Biochemist: The target is an OAA-family lectin sugar binding domain-containing protein from the Terrabacteria group.

Target sequence: MSITGRWRITEMEMWDQDAIDLVQPGFIEFGGDGLGQFGFIAVNGELDCRDAARGGRPGVEFSWEGNDDTSPASGRGWAVLNPDGSLDGHIYFHLGDDSSFHAAPFDAEPPRTANSAPGRALGRK

Starting minibinder: MKINEKDAKRLFRYFVGFSEKYEKPSVETMRRFLEVFIEVKKGKKPKELIKDDEFLDFMIEGLKDKVKEIEEINEIRAKVLKKVVEILEKAKR

Backbone model:
């Protein structure tokens, strides 16, 4: 029931998964102390979060500052926890693009190129 | 992955550090660069994707300069790009 933790971005409206994971698996992370971070494409942001329930579901709204590649970037967004344990949200770039996103708990990622099959995700090595 | 022209322009700069020593490539070259990078990162052999040494050299040089630009800023990104550079360099001969 907590939004705290690291979340694997599995879909964005604006970009395909290959773009999302261009450098590293796309993620968003909430530290539980009102801080957090995200990374997707070559964009990294540090979050300033406030609790913000939506439709009776736990959630946050946030501003972020960071970099788009080597250039400063900033914006805002929000995320809500779904009953199935996934997240939905939206990220906005200041005076720029915006996109919805969907995310799952990071350690539940389906393998795409790893030798570790889904069975390893279900059990210990 | 098929990358449209607008996305190619937006994403290309993540792979080649913008500097005065690089002439701006065509949008098709940008798209090709991105597609080859992604496929090589997925494990496809560069010789299956790249027919000409000039393009291979362009990719290697651009990625190396990008690595230098970002390695002290984002170590994770730098490692990913370095890994692709190593694969491409082995394909040269």
């Amino acid at each position: 029931m907590s939004i705290t933790g690291r979340w694997r971005i599995t879909e964005m409206e604006m970009w395909d998964q290959d773009a999302i994971d261009l450098v590293q698996p796309g993620f968003i992370e909430f530290g539980g102390d009102g801080l957090g971070q995200f990374g997707f494409i070559a964009v990294n942001g540090e979050l300033d979060c406030r609790d913000a329930a939506r439709g009776g579901r736990p959630g946050v709204e946030f501003s972020w500052e960071g970099n788009d590649d080597t250039s400063p970037a900033s914006g805002r967004g929000w995320a809500v926890l779904n009953p199935d344990g996934s997240l939905d949200g939206h990220i906005y770039f200041h005076l720029g693009d915006d996109s919805s996103f969907h995310a799952a708990p990071f350690d539940a990622e389906p393998p795409r190129t790893a030798n570790s099959a889904p069975g390893r995700a279900l059990g210990r090595k | 992955m098929k990358i449209n022209e607008k996305d190619a322009k937006r994403l290309f700069r993540y792979f080649v550090g913008f500097s005065e020593k690089y002439e701006k490539p065509s949008v098709e070259t940008m798209r090709r660069f991105l597609e080859v990078f992604i496929e090589v990162k997925k494990g496809k052999k560069p010789k299956e994707l790249i027919k000409d040494d000039e393009f291979l050299d362009f990719m290697i040089e651009g990625l190396k300069d990008k690595v230098k630009e970002i390695e002290e800023i984002n170590e994770i990104r730098a490692k990913v790009l370095k890994k692709v550079v190593e694969i491409l360099e082995k394909a040269k001969r």

Structural biologist: All structures here are computer models, and the effects on binding are predicted from them, not measured.

Biochemist: The first mutant changes Asp7 to Ser and Phe15 to Leu in the binder's first helix. How does it fare?

Structural biologist: Predicted affinity increases greatly. The starting design has no reliable placement on the target, whereas here Leu15 rests against target Leu22 and Ser7 grazes target Trp15. Shedding a negative charge may suit this acidic surface, and leucine may fit better than a ring, but their effects aren't separated. Both carry forward as the running best.

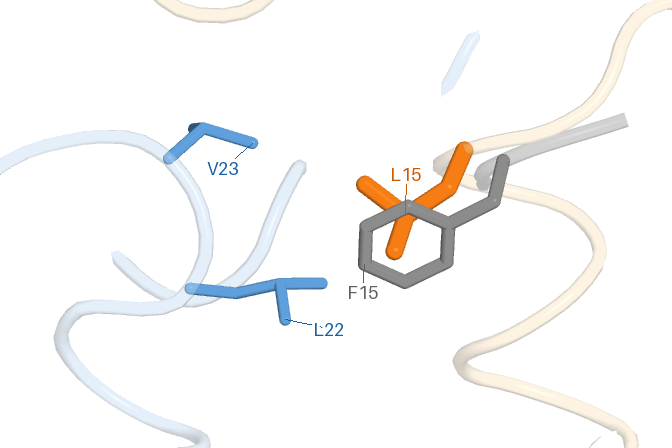
Phe15 to Leu, with the old side chain in gray, the new one in orange, and target Leu22 and Val23 in blue. Each close-up shows one of several predicted models, with close polar atoms joined by dashes; the text follows the consensus of the predictions, so the two can differ.

Biochemist: What about Ile38 to Leu in helix 2, with Ile73 to Val in helix 3?

Structural biologist: That mutant comes out behind in the prediction. Either residue at 38 lies against target Asp18, while the shorter Val73 gives up a faint contact with target Thr70. These small differences don't clearly explain the result.

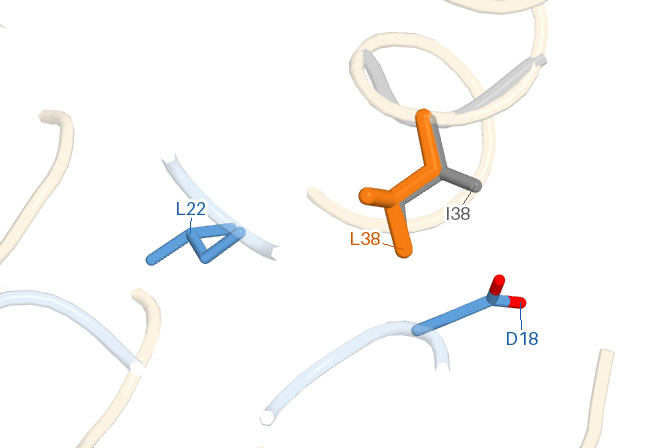
Ile38 to Leu near target Asp18 and Leu22, with the old binder overlaid on the new pose.

Biochemist: And Ile38 to Glu alone?

Structural biologist: It is predicted to destabilize the complex. Glutamate still meets target Asp18, but now brings a negative charge that probably repels it. Binder Phe37 also loses its packing with target Leu22, as does binder Glu69 with target Thr70.

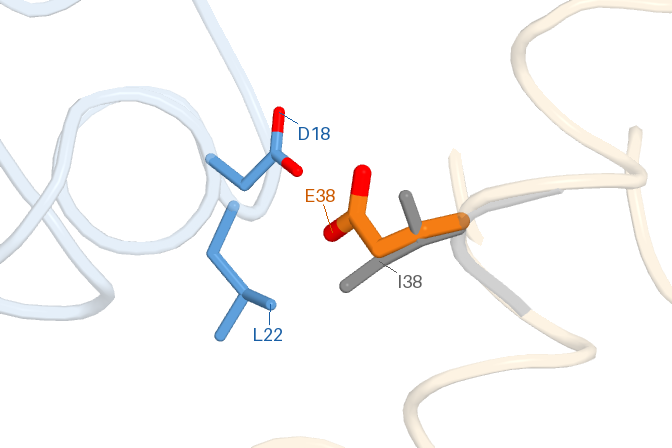
Ile38 to Glu near target Asp18 and Leu22, with the old binder overlaid on the new pose.

Biochemist: In helix 1, what do Arg13 to Met and Leu15 to Phe do?

Structural biologist: The modelled interface deteriorates sharply. Position 13 still skims target Asp69 and position 15 still meets target Leu22. However, binder Arg10 and Leu11 lose their packing against target Trp15, and binder Val80 against target Val23. The bulkier ring may shift the binder, though Met13 could contribute.

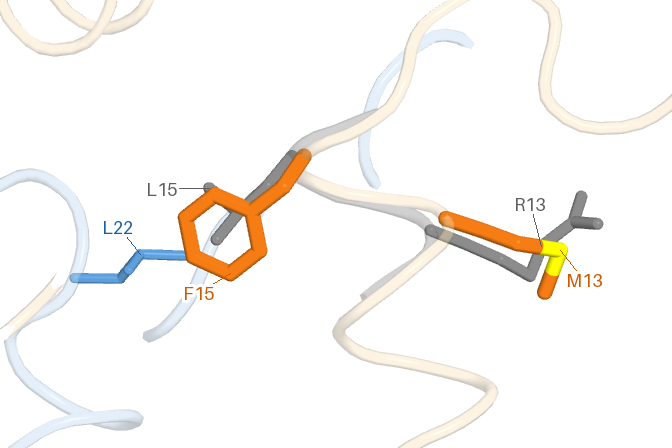
Leu15 to Phe and Arg13 to Met with target Leu22, the old binder overlaid on the new pose.

Biochemist: Suppose we pair Leu11 to Ile with Leu15 to Tyr in that helix.

Structural biologist: Predicted affinity decreases steeply. The two leucines cover target Trp15 and Leu22, respectively, and without them the binder has no convincing docked position. Branching nearer the backbone at 11, or a large ring at 15, may fit this hydrophobic patch poorly.

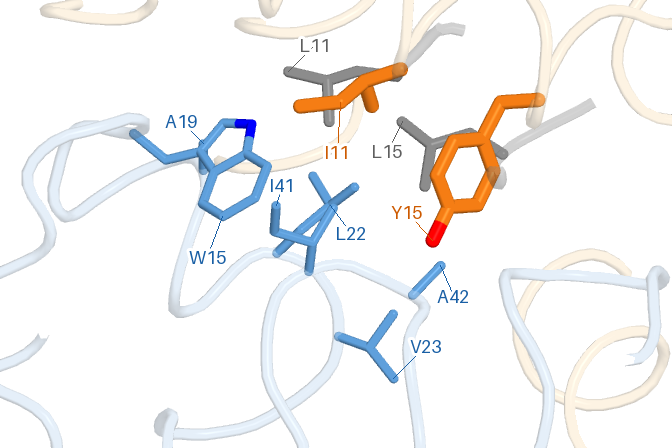
Leu11 to Ile and Leu15 to Tyr, with target residues including Trp15, Ala19 and Leu22.

Biochemist: How about Arg10 to Thr and Tyr14 to Phe, also in helix 1?

Structural biologist: Together they are predicted to impair binding severely. Much of the packing survives, and binder Met1 gains contact with target Asp18. But threonine cannot make Arg10's salt bridges to target Asp68 and Asp97, and phenylalanine lacks the hydroxyl for Tyr14's hydrogen bond to that same Asp68. This suggests that the polar contacts matter, without saying which matters most.

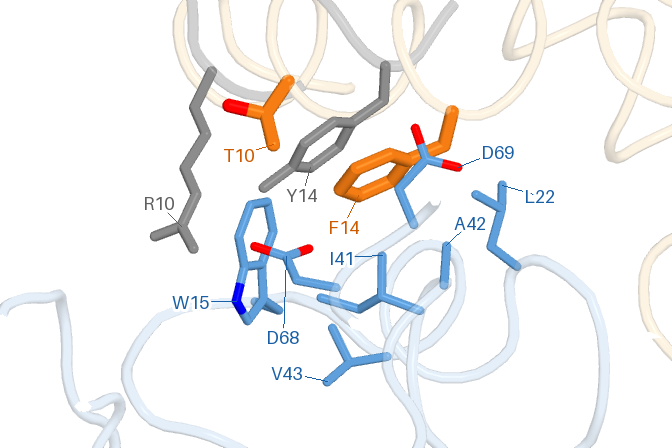
Tyr14 to Phe and Arg10 to Thr, with target residues including Trp15, Leu22 and Asp68.

Biochemist: What follows from Lys42 to Glu in helix 2 and Arg77 to Glu in helix 4?

Structural biologist: The mutant falls far behind in the prediction and has no dependable pose. In the running best, Lys42 pairs with target Asp18, while Arg77 pairs with target Asp69 and leans on target Val23 and Ala42. Reversing both charges probably turns attraction into repulsion.

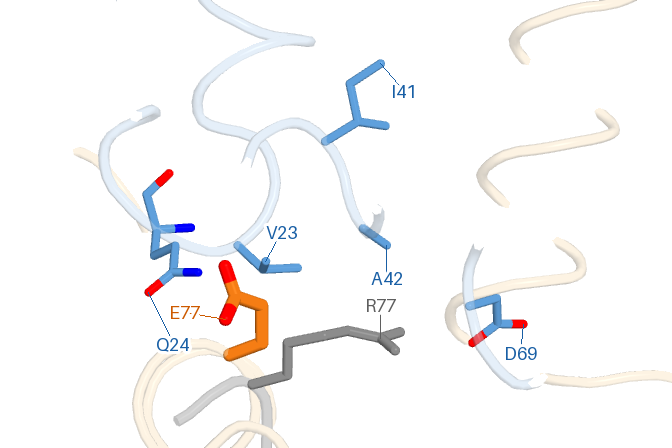
Arg77 to Glu near target Val23, Ala42 and Asp69, with the mutant placed on the earlier pose.

Biochemist: And Lys41 to Met with Lys42 to Arg, side by side in helix 2?

Structural biologist: They are predicted to destabilize the complex greatly. Arg42 preserves the salt bridge to target Asp18, but Met41 cannot replace lysine's hydrogen bonds to the target backbone at Asp21 and Leu22, and makes no lasting contact. That loss seems the likelier cause.

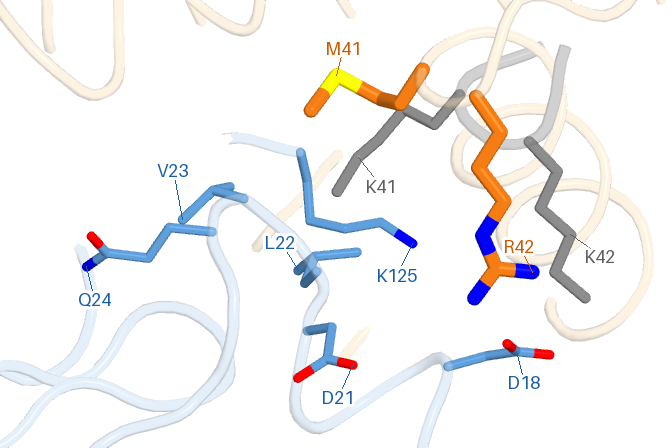
Lys41 to Met and Lys42 to Arg, with target residues including Asp18, Asp21 and Leu22.

Biochemist: What if Ile38 to Leu comes with Glu69 to Thr, in the binder's third helix?

Structural biologist: The modelled interface deteriorates badly, leaving the binder's placement uncertain. Binder Glu69 sits near the like-charged target Asp69, so removing its charge might look helpful, but it also lies against target Thr70. Losing that packing, or reshaping position 38 beside target Asp18, may outweigh any relief.

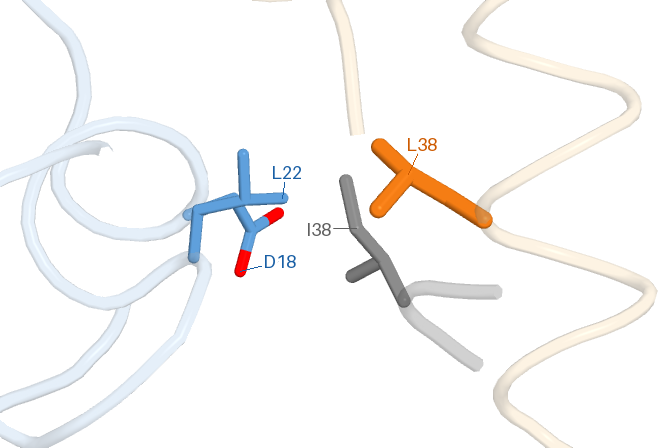
Ile38 to Leu beside target Asp18 and Leu22.

Biochemist: What does Lys41 to Leu do by itself?

Structural biologist: It causes a large decrease in predicted affinity. Hydrogen bonds to the target backbone at Asp21 and Leu22 give way to a glancing contact with Leu22, and binder Glu69 loses its packing with target Thr70. As a lone mutation, it argues that lysine's amino group supplies something a hydrocarbon cannot.

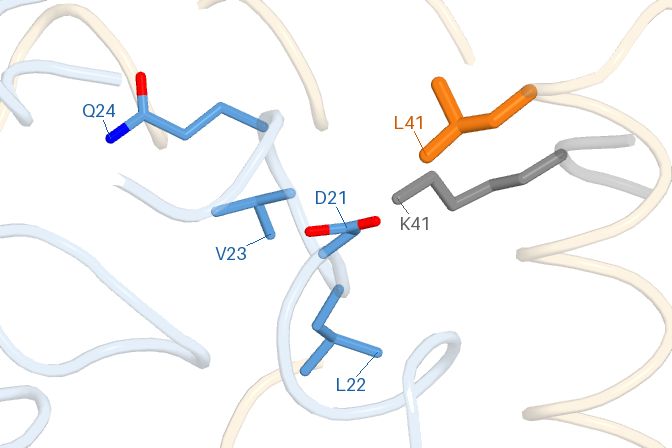
Lys41 to Leu beside target Asp21, Leu22, Val23 and Gln24.

Biochemist: Then Lys41 to Tyr, with Ile76 to Thr in helix 4?

Structural biologist: This pair is predicted to impair binding heavily, and no clear docking emerges. Tyrosine may be unable to reproduce lysine's bonds to the target backbone, while the smaller threonine may forfeit Ile76's contact with target Gln24.

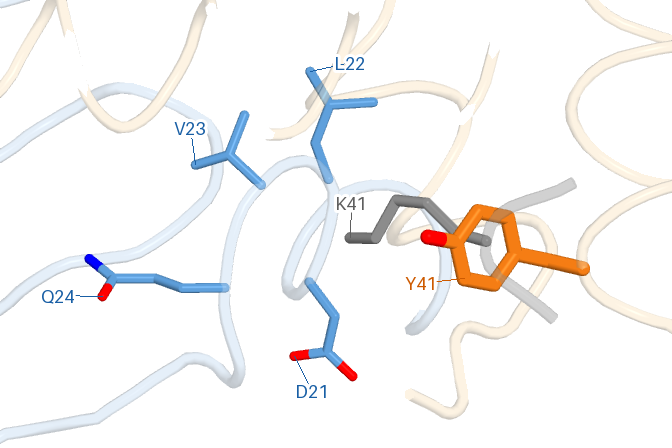
Lys41 to Tyr near target Asp21, Leu22 and Gln24, with the mutant placed on the earlier pose.

Biochemist: And Lys41 to Tyr with Ser7 to Ala instead?

Structural biologist: It too comes out far behind in the prediction, without a trustworthy pose. Ser7 only brushes target Trp15, so suspicion falls mainly on replacing the hydrogen-bonding Lys41, though neither mutant tests tyrosine alone.

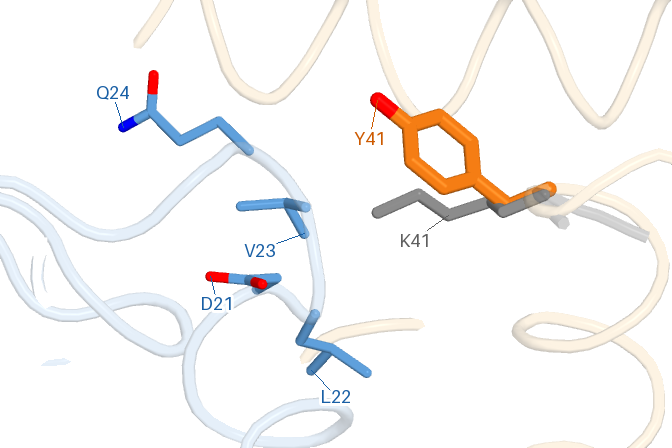
Lys41 to Tyr near target Asp21, Leu22 and Val23, with the mutant placed on the earlier pose.

Biochemist: In helix 4, how do Arg77 to Tyr and Leu81 to Tyr fare?

Structural biologist: They are predicted to stabilize the complex, and both join the running best. Tyr77 gives up the salt bridge to target Asp69 but keeps contact with target Val23 and Ala42, reaches target Gln24, and hydrogen-bonds to the target backbone at Val43. Tyr81 settles against Val23, which leucine hardly reaches. The rings plausibly cover this hydrophobic spot better.

Elsewhere, binder Arg13 gains salt bridges to target Asp68 and Asp69, and binder Met1 meets target Asp18. Binder Arg10 loses its bridge to Asp68, and binder Lys41 its bond to target Asp21.

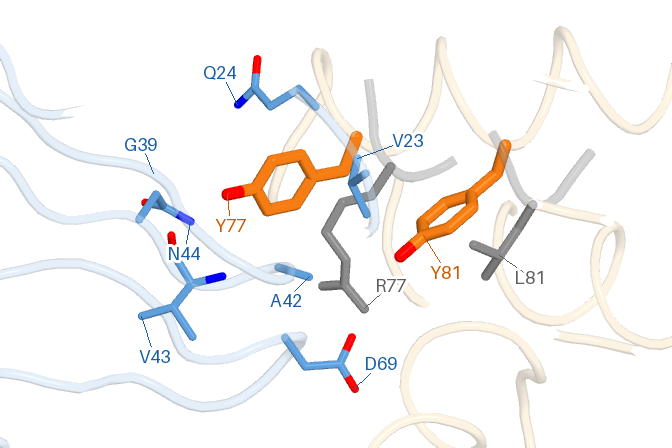
Arg77 to Tyr and Leu81 to Tyr, with target residues including Val23, Gln24, Ala42 and Val43.

Biochemist: What about Glu69 to Thr with Asn74 to Ala, in the loop after helix 3?

Structural biologist: Predicted affinity drops a long way, and the binding position becomes unclear. The original residues contact target Thr70 and, faintly, target Asn44. Both mutants containing Thr69 fare poorly, but losing asparagine could also alter the loop.

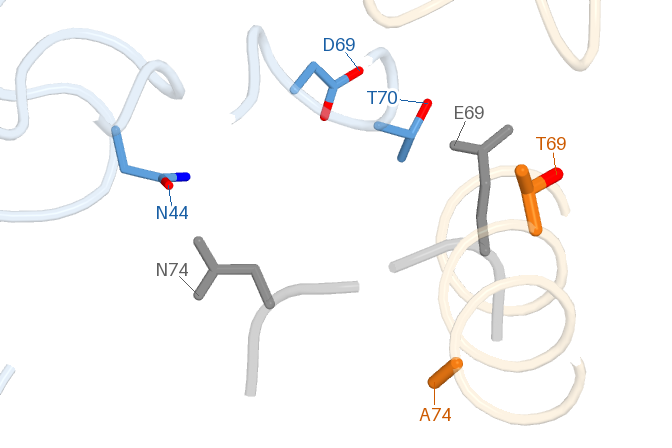
Glu69 to Thr and Asn74 to Ala beside target Asn44, Asp69 and Thr70.

Biochemist: And Lys2 to Arg in the opening loop, with Leu11 to Ser?

Structural biologist: The modelled interface deteriorates. Leu11 nestles against target Trp15 and Ala19, whereas serine only skims target Ala19, Leu22 and Ile41. Arg2 picks up a light contact with target Asp16, and binder Asn4 and Ser7 gain hydrogen bonds there. These apparently don't offset the lost packing and other losses, including binder Tyr77's bond to target Val43.

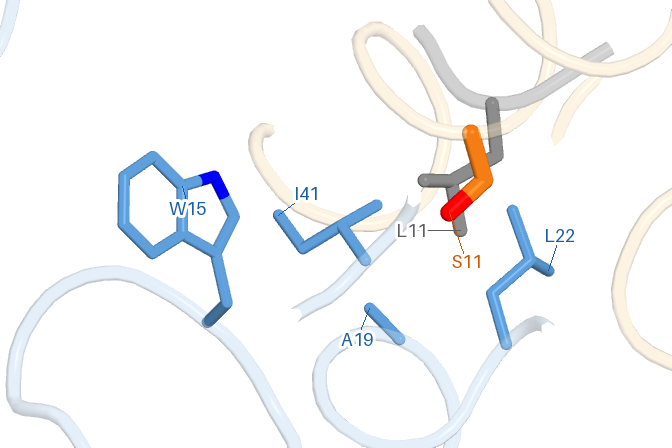
Leu11 to Ser among target Trp15, Ala19, Leu22 and Ile41.

Biochemist: How does Lys41 to Val combine with Tyr77 to Leu?

Structural biologist: The combination is predicted to destabilize the complex severely, with no well-defined pose. In the running best, Lys41 bonds to the target backbone at Leu22 and Val23, and Tyr77 at Val43. Neither replacement side chain can hydrogen-bond, which may explain the result.

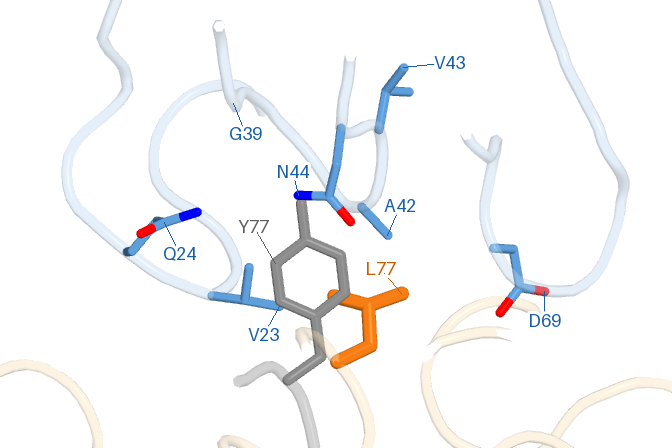
Tyr77 to Leu, with target residues including Val23, Ala42 and Val43.

Biochemist: What happens with Tyr14 to Trp and Asn74 to Thr?

Structural biologist: The prediction puts this mutant far behind and cannot place it reliably. Tyr14 fits among target Leu22, Ile41, Ala42 and Asp69 while bonding to target Asp68, and tryptophan may be too large there. Asn74 has only a marginal contact with target Asn44, but a loop effect remains possible.

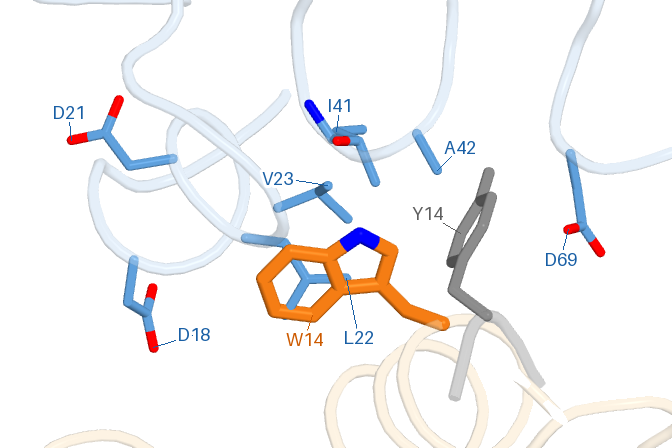
Tyr14 to Trp near target Leu22, Ile41 and Ala42, with the mutant placed on the earlier pose.

Biochemist: And Tyr14 to Ile, with Phe37 to Trp in helix 2?

Structural biologist: Predicted affinity decreases sharply, and the docking is again unresolved. Both original rings touch target Leu22. Isoleucine lacks tyrosine's reach and hydroxyl, while tryptophan may crowd the site, so either could be responsible.

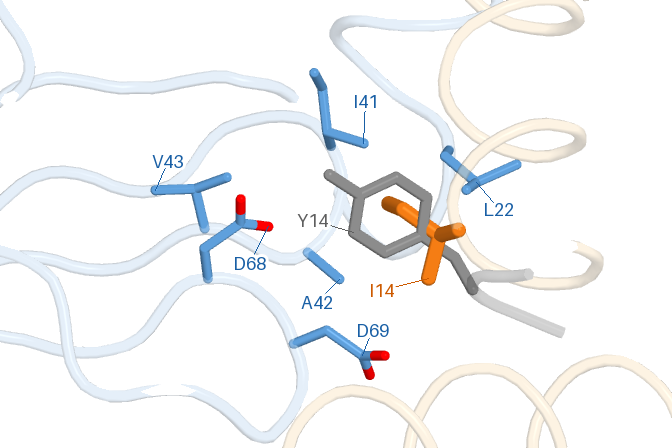
Tyr14 to Ile near target Leu22, Ile41 and Asp68, with the mutant placed on the earlier pose.

Biochemist: What does Leu34 to Phe do in helix 2?

Structural biologist: It is predicted to improve binding and enters the running best. Leucine just grazes target Leu22, whereas phenylalanine lies against target Asp18, Ala19 and Leu22, probably filling spare room. Binder Lys6 and Arg10 gain salt bridges to target Asp97 and Asp68, respectively, and binder Leu11 reaches Leu22. Binder Arg13 loses its bridge to target Asp69, and binder Lys41 its packing with target Val23.

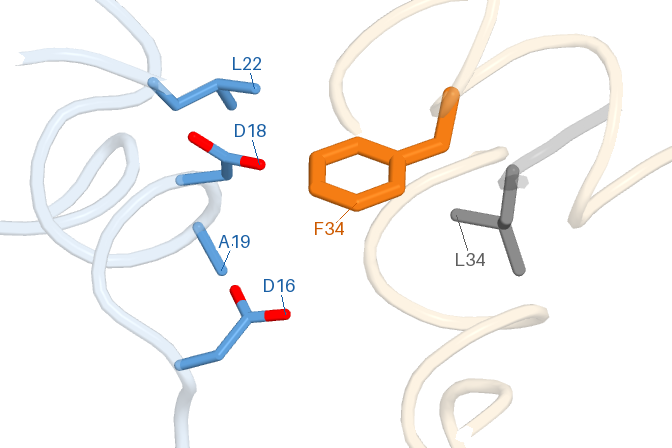
Leu34 to Phe beside target Asp16, Asp18, Ala19 and Leu22.

Biochemist: Which design is best overall?

Structural biologist: That one, carrying Asp7 to Ser, Phe15 to Leu, Leu34 to Phe, Arg77 to Tyr and Leu81 to Tyr. It comes out far ahead of the start in the prediction, with a confidently modelled interface.

Final sequence: MKINEKSAKRLFRYLVGFSEKYEKPSVETMRRFFEVFIEVKKGKKPKELIKDDEFLDFMIEGLKDKVKEIEEINEIYAKVYKKVVEILEKAKR

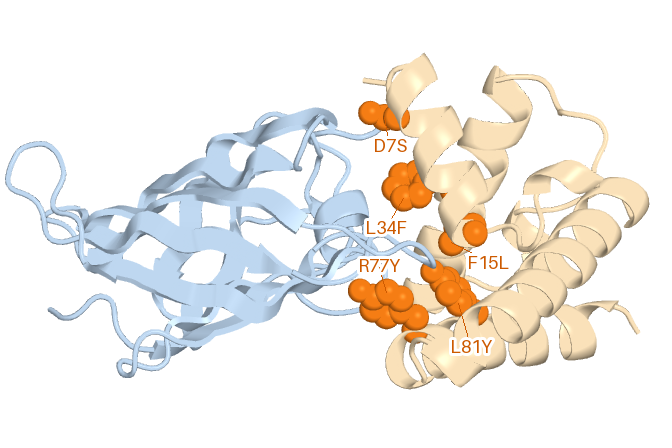
The final complex, with the target pale blue, the binder pale orange and side chains that differ from the start as orange spheres.

Biochemist: So what does this target want from a binder?

Structural biologist: The predictions favor closely fitted hydrophobic side chains over target Trp15, Ala19, Leu22 and Val23. The binder supplies Leu11 and Leu15 from helix 1, Phe34 and Phe37 from helix 2, and Tyr77, Val80 and Tyr81 from helix 4. Size appears to depend on position: a ring helps at 34, but both mutants introducing one at 15 fall far behind.

They also favor hydrogen-bond donors, with binder Tyr14 reaching target Asp68, and binder Lys41 and Tyr77 reaching the target backbone. Around these, the binder's positive Lys6, Arg10, Lys42 and Lys66 pair with target aspartates, although trading the salt bridge at 77 for a pair of tyrosines comes out ahead.

The clearest things to avoid, from single mutations, are an acid at binder position 38 and a hydrocarbon such as leucine replacing Lys41. Paired mutations also caution against acids at 42 and 77, a small polar residue at 11, threonine at 69, and replacing Arg10 or Tyr14.